The target was a bacterial DUF1653 domain-containing protein.

Target sequence: MTETEARALATHRHYKGGLYRVIGVARHSETEEAMIVYEHLWPHERGLWVRPAAMFNETLADGTPRFAPLDIPL

Starting nanobody, numbered sequentially along the chain: QVQLVESGGGLVQAGGSLRLSCVVSGSIPGPYIMGWYRQAPGKQRELVAAIRSNGYTYYVDSVKGRFTISKDNAKKTVYLQMNSLKPEDTADYFCNLLQVGVIPREVWGQGTQVTVSS

Modelled complex:
Amino acid sequence: MTETEARALATHRHYKGGLYRVIGVARHSETEEAMIVYEHLWPHERGLWVRPAAMFNETLADGTPRFAPLDIPL
Amino acid sequence: QVQLVESGGGLVQAGGSLRLSCVVSGSIPGPYIMGWYRQAPGKQRELVAAIRSNGYTYYVDSVKGRFTISKDNAKKTVYLQMNSLKPEDTADYFCNLLQVGVIPREVWGQGTQVTVSS
């Protein structure tokens, strides 16, 4: 997937620059913890991932979101 | 609760035009990303065009200048105007909606067939 195509589909940018698409929320079957279901779009190979919502939504020590929401490409 | 219904597919001669519609039923709270995808027999489903709720649009190179994605918020409908159709455009066309924000959800339509004869 090209960066331009990924920017059209992405919902978030990771602080290291990668583009991601959050497609749902699931529950962990044992702990009931909310799990973010998301795709890695760019760079490198696409992949489907899951992460606890608390970790997905965390901010780094300097105040940077680990995954910054993208409402608009501009 | 959200459903997508595609329509407007059919048989058309090369050089012709078709307009696809994707009607969204139910509520779409917050930002969204909608797209048209296509799948030819034996091939992977591929993005054709995307539109974000803020109006930003994207087209793959093979359709730029021939296809136009647009939306009508009042009708909760996204369109794909397909002009200068080629036999290579023959595929099943699927509408996709990704609801963004606190309750992310991806929804697919069942598709509408487009056949372009030479």

All structures and binding changes described here came from a computational model, and none was measured.

## Candidate 1: Y56F and E106N

Nanobody Y56, in CDR2, had no consistent partner, while E106 in CDR3 formed a salt bridge with target R21. Predicted affinity decreased. F56 settled against target R7 and A8, but N106 only grazed target I23. The nanobody also lost its N96 hydrogen bond to R21 and some packing against target T4 and E5. Losing the charge pair was a plausible cause, though neither mutation was tested alone.

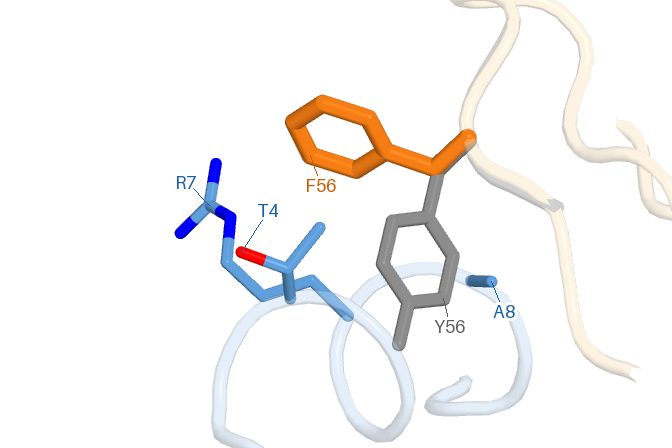
Y56F near target T4, R7 and A8, with the old side chain (gray) overlaid on the new pose, the new one orange and the target blue. Throughout, dashed lines are the polar contacts of just the one model drawn; the text goes by what most predictions agree on, which may be fewer bonds.

## Candidate 2: P31K

P31 in CDR1 only brushed target D71. With lysine there, the nanobody was predicted to bind more tightly, and this became the baseline. K31 formed a salt bridge with D71, probably because its long, positive side chain could reach a carboxylate to which proline offered little.

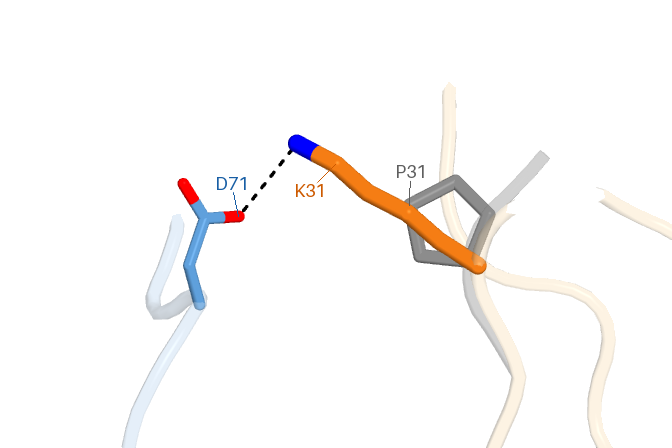
P31K beside target D71.

## Candidate 3: L98R and P104S

Both CDR3 residues lay against a target strand, L98 on R21 and I23, and P104 on V22, G24 and V25. The double mutant was a far poorer predicted binder and was dropped. The model could not place it reliably. An arginine beside target R21 may have been repelled, and serine would have offered less nonpolar surface than the proline ring.

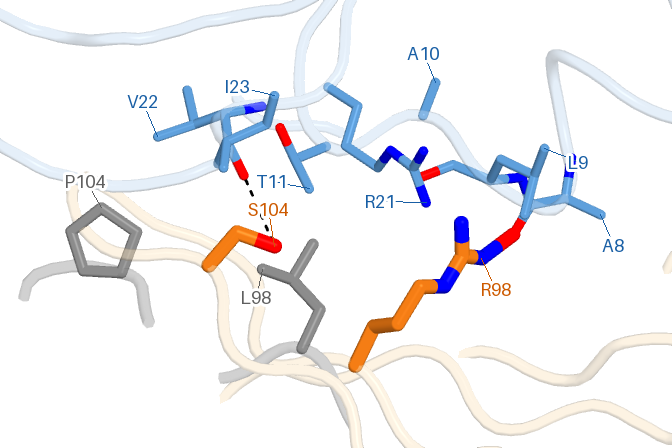
L98R and P104S with target A8 to T11 and R21 to I23.

## Candidate 4: R52V and E106Q

R52 in CDR2 hydrogen-bonded to the target backbone at R7, A8 and A10 and leaned on P73. Nanobody E106 paired with target R21 and met I23 through packing and a main-chain hydrogen bond. Predicted affinity fell sharply, leaving the baseline unchanged. No trustworthy complex emerged. Valine cannot donate side-chain hydrogen bonds and glutamine lacks the charge for a salt bridge, so either could have been responsible.

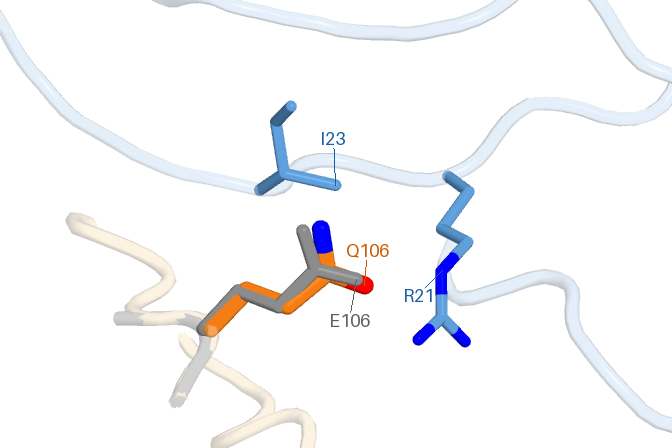
E106Q overlaid on the earlier pose, with target R21 and I23.

## Candidate 5: Y58F

The ring of Y58 in CDR2 rested on the target helix at T4, E5 and A8. Removing its hydroxyl left predicted affinity essentially unchanged, and the baseline stayed. F58 covered the same residues, although framework L47 lost contact with target E5. The ring seemed to do the work here.

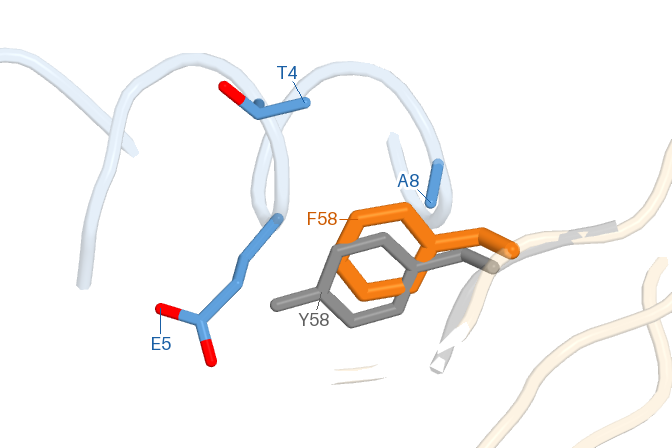
Y58F against target T4, E5 and A8.

## Candidate 6: Y58F and V102K

The same mutation on the helix-facing ring came with a change at V102, a CDR3 residue without a regular target partner. This was a better predicted binder, and both mutations were carried forward. F58 kept its helix contacts, L47 again lost target E5, and K102 found no lasting partner. Since Y58F alone was neutral, the gain probably came from the lysine, though the contacts did not explain it.

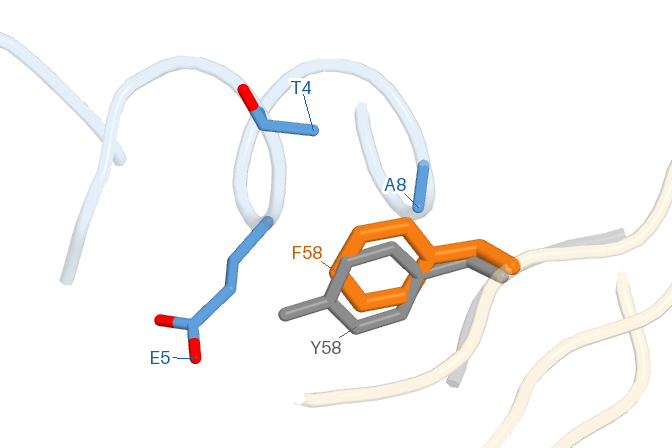
Y58F in the double mutant, with target T4, E5 and A8.

## Candidate 7: N96T

N96 in CDR3 hydrogen-bonded to target R21. The threonine variant was predicted to bind much more weakly and was discarded. T96 made no persistent contact with the target. Threonine is polar too, but its shorter, branched side chain probably could not put an oxygen where the asparagine amide had met the arginine.

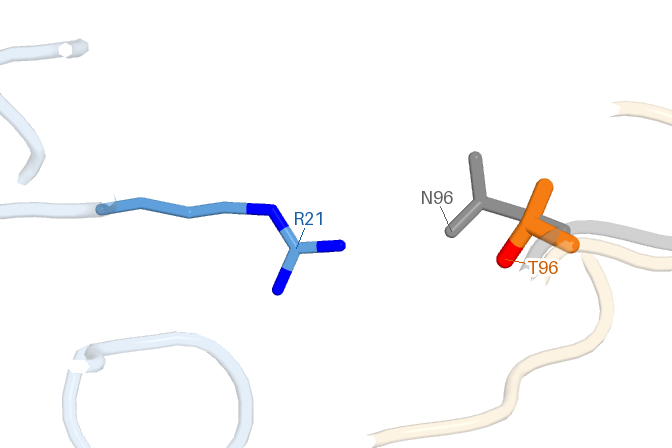
N96T near target R21.

## Candidate 8: R52S and Y56I

In this baseline, nanobody R52 held the target backbone at R7, A8 and A10 and touched I72, while Y56 lay against target P73. The pair brought a large decrease in predicted affinity and was not kept. The binding mode became uncertain. Serine was probably too short to replace the arginine's hydrogen bonds, and losing the aromatic ring may have added to the cost.

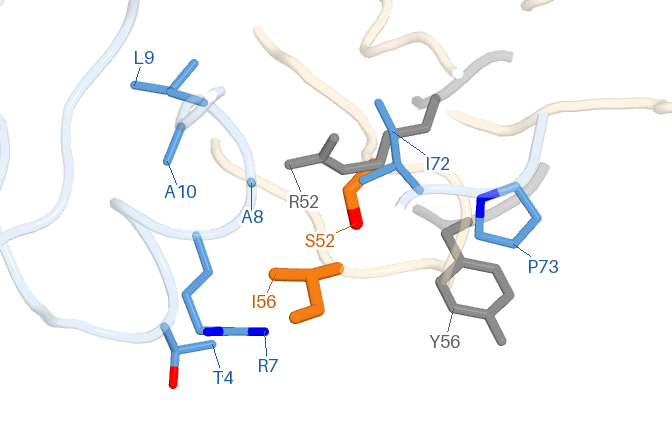
R52S and Y56I with target T4, R7 to A10, I72 and P73.

## Candidate 9: Q99D

Q99 in CDR3 did not regularly engage the target. Aspartate made the nanobody a poorer predicted binder, so glutamine stayed. D99 had no firm partner either, but nanobody P104 lost its packing against target G24 and V25. That suggested an indirect effect, with the shorter, charged residue altering how the loop sat on the strand.

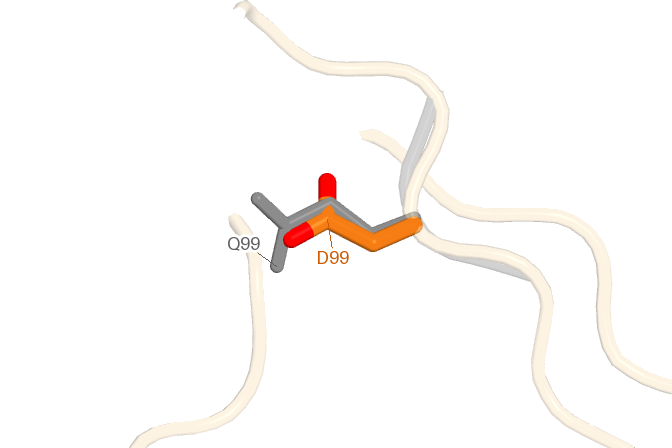
Q99D, with no target residue close enough to be drawn.

## Candidate 10: R52N

This mutation changed only nanobody R52, with its bonds to the backbone of target R7, A8 and A10 and its contact with I72. Predicted affinity dropped steeply, and the arginine was retained. The variant had no dependable docked position. Asparagine can donate hydrogen bonds, so polarity alone was apparently insufficient. The site seemed to need the reach and broad, positive guanidinium of arginine, which suits the exposed carbonyls at the end of a helix.

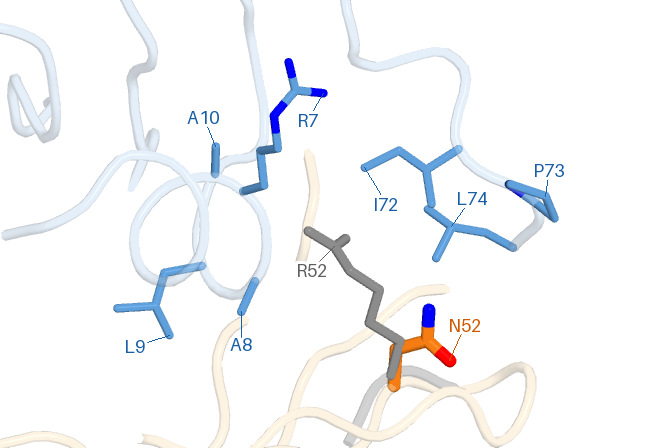
R52N overlaid on the earlier pose, with target R7 to A10 and I72 to L74.

## Candidate 11: N54Y and P104I

N54 in CDR2 touched target L74, and P104 in CDR3 lay along the target strand from V22 to V25. The candidate was predicted to bind far more weakly and was set aside. Its placement was unresolved. Tyrosine might have crowded the target's C-terminal segment, or isoleucine might have disturbed a loop shape that proline supported.

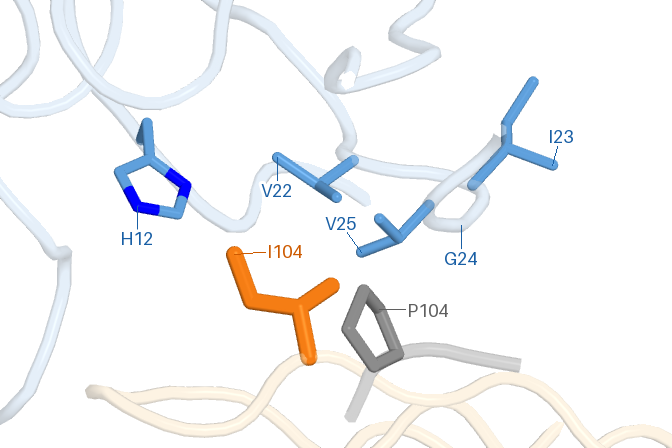
P104I with target H12 and V22 to V25.

## Candidate 12: R52T and Y56L

Nanobody R52 bonded to the backbone at the end of the target helix, and Y56 contacted target P73. Replacing both gave a much poorer predicted binder, and the baseline held. There was no credible complex to inspect. Threonine presumably lacked the reach of arginine, as asparagine had, while the leucine's contribution could not be separated.

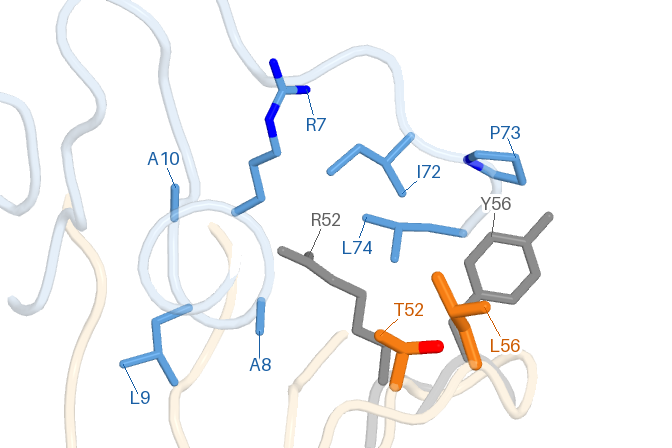
R52T and Y56L overlaid on the earlier pose, with target R7 to A10 and I72 to L74.

## Candidate 13: V100N and E106Y

In CDR3, V100 sat against target T11. E106 bridged to target R21 and touched I23, though it also lay near the negative target E39. A large loss of predicted affinity followed, and neither mutation was kept. The model settled on no clear arrangement. Any relief of repulsion from E39 may have been outweighed by the lost salt bridge, the bulk of tyrosine or the change at position 100.

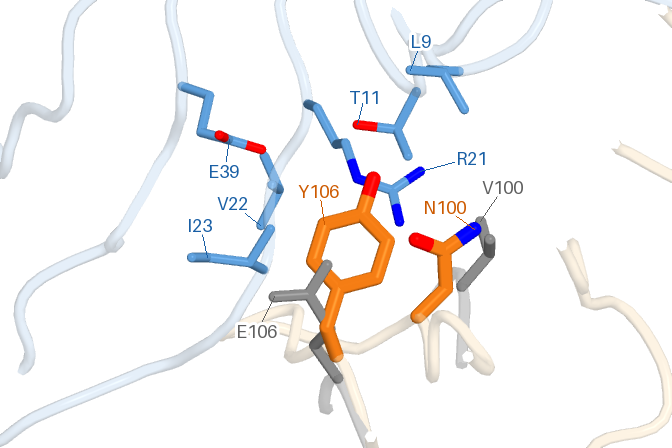
V100N and E106Y overlaid on the earlier pose, with target L9, T11, R21 to I23 and E39.

## Candidate 14: T57I and V100T

T57 in CDR2 had no stable contact across the interface, whereas nanobody V100 rested on target T11. Predicted affinity increased, and the double mutant became the baseline. I57 still lacked a partner and T100 only skimmed T11, but nanobody N54 gained a hydrogen bond to the backbone of target I72. A small adjustment of CDR2 may have produced the benefit, though neither mutation could be credited alone.

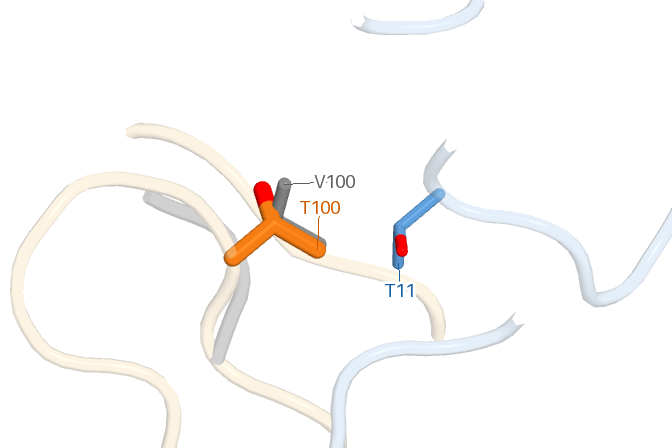
V100T beside target T11.

## Candidate 15: R52I and Y56F

Nanobody R52 still bonded to the backbone of target R7, A8 and A10 and touched I72, and Y56 now lay against target A8 and I72. Binding was predicted to be much weaker, so both residues stayed. The variant could not be positioned with confidence. Phenylalanine preserved the ring, making the likelier cause the isoleucine, whose side chain cannot form hydrogen bonds.

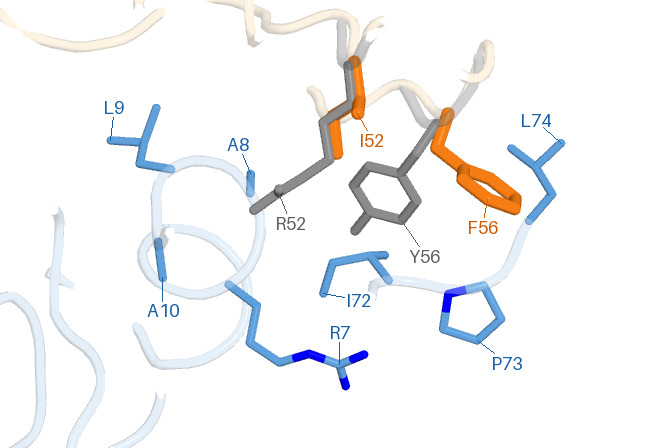
R52I and Y56F overlaid on the earlier pose, with target R7 to A10 and I72 to L74.

## Candidate 16: I33E and N54M

I33 in CDR1 made a hydrophobic contact with target L9, and nanobody N54 bonded to the backbone of target I72. Predicted affinity decreased greatly, and the candidate was dropped. The nanobody adopted a different pose, with E33 forming salt bridges to target R7 and R13, and M54 lying against target D71 and P73. These new contacts apparently did not compensate for giving up the original fit.

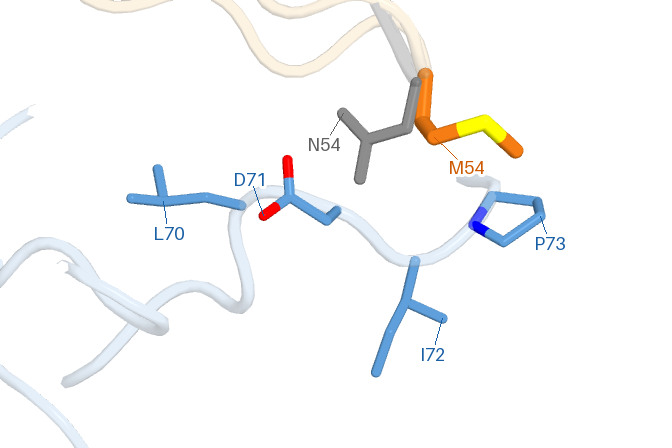
N54M with target L70 to P73, the old binder overlaid on the new pose.

## Candidate 17: N54S and F58Y

Nanobody N54 held the backbone of target I72, while F58 covered target T4, E5 and A8. The result was a poorer predicted binder, and the baseline was retained. Y58 kept the helix contacts, but S54 lost the hydrogen bond and only grazed target L74. Because tyrosine and phenylalanine had earlier been about equivalent at position 58, the shorter serine was the more likely cause.

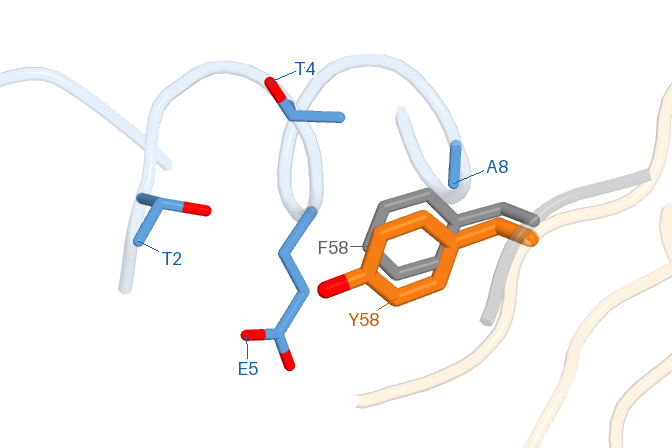
F58Y with target T2, T4, E5 and A8.

## The final design

Candidate 14 was the best design overall. It carried P31K, T57I, Y58F, V100T and V102K, and was predicted to bind far more tightly than the starting nanobody, with a confidently modelled interface.

Final sequence: QVQLVESGGGLVQAGGSLRLSCVVSGSIPGKYIMGWYRQAPGKQRELVAAIRSNGYIFYVDSVKGRFTISKDNAKKTVYLQMNSLKPEDTADYFCNLLQTGKIPREVWGQGTQVTVSS

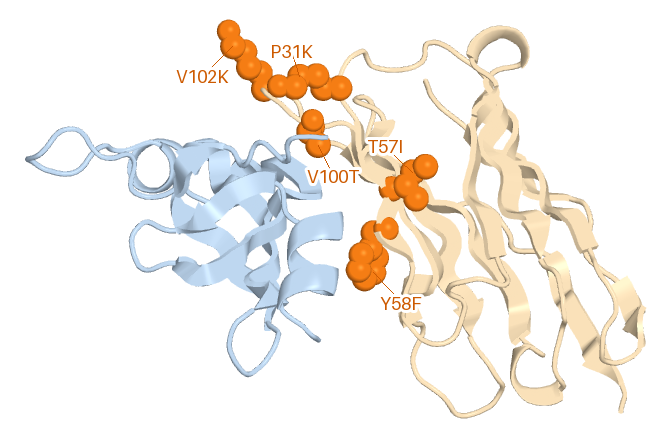
The final complex, with the target pale blue, the nanobody pale orange and side chains that differ from the start as orange spheres.

## What the predictions favored

At the target helix, the predictions favored an arginine at nanobody position 52 to hold the backbone of target R7, A8 and A10. Every candidate lacking it fared far worse, including the single mutant. Around it, nonpolar I33 and L47 covered target L9, and either aromatic residue tried at position 58 covered target T4, E5 and A8.

At the target strand, they favored asparagine at 96 and glutamate at 106 as partners for target R21, with L98 and P104 supplying nonpolar packing. Of these nanobody residues, only N96 was tested alone. Toward the target's C-terminus, they favored lysine at 31, which paired with target D71 when introduced, and probably asparagine at 54 for the backbone of target I72, with Y56 packed alongside. Lysine at 102 also seemed to help without a direct contact.

The predictions argued against shortening nanobody R52 or N96, even to another polar residue, and against aspartate at 99. With less certainty, since the mutations came in pairs, they also argued against removing the charge at 106, replacing P104, or putting charged side chains at the nonpolar positions 33 and 98.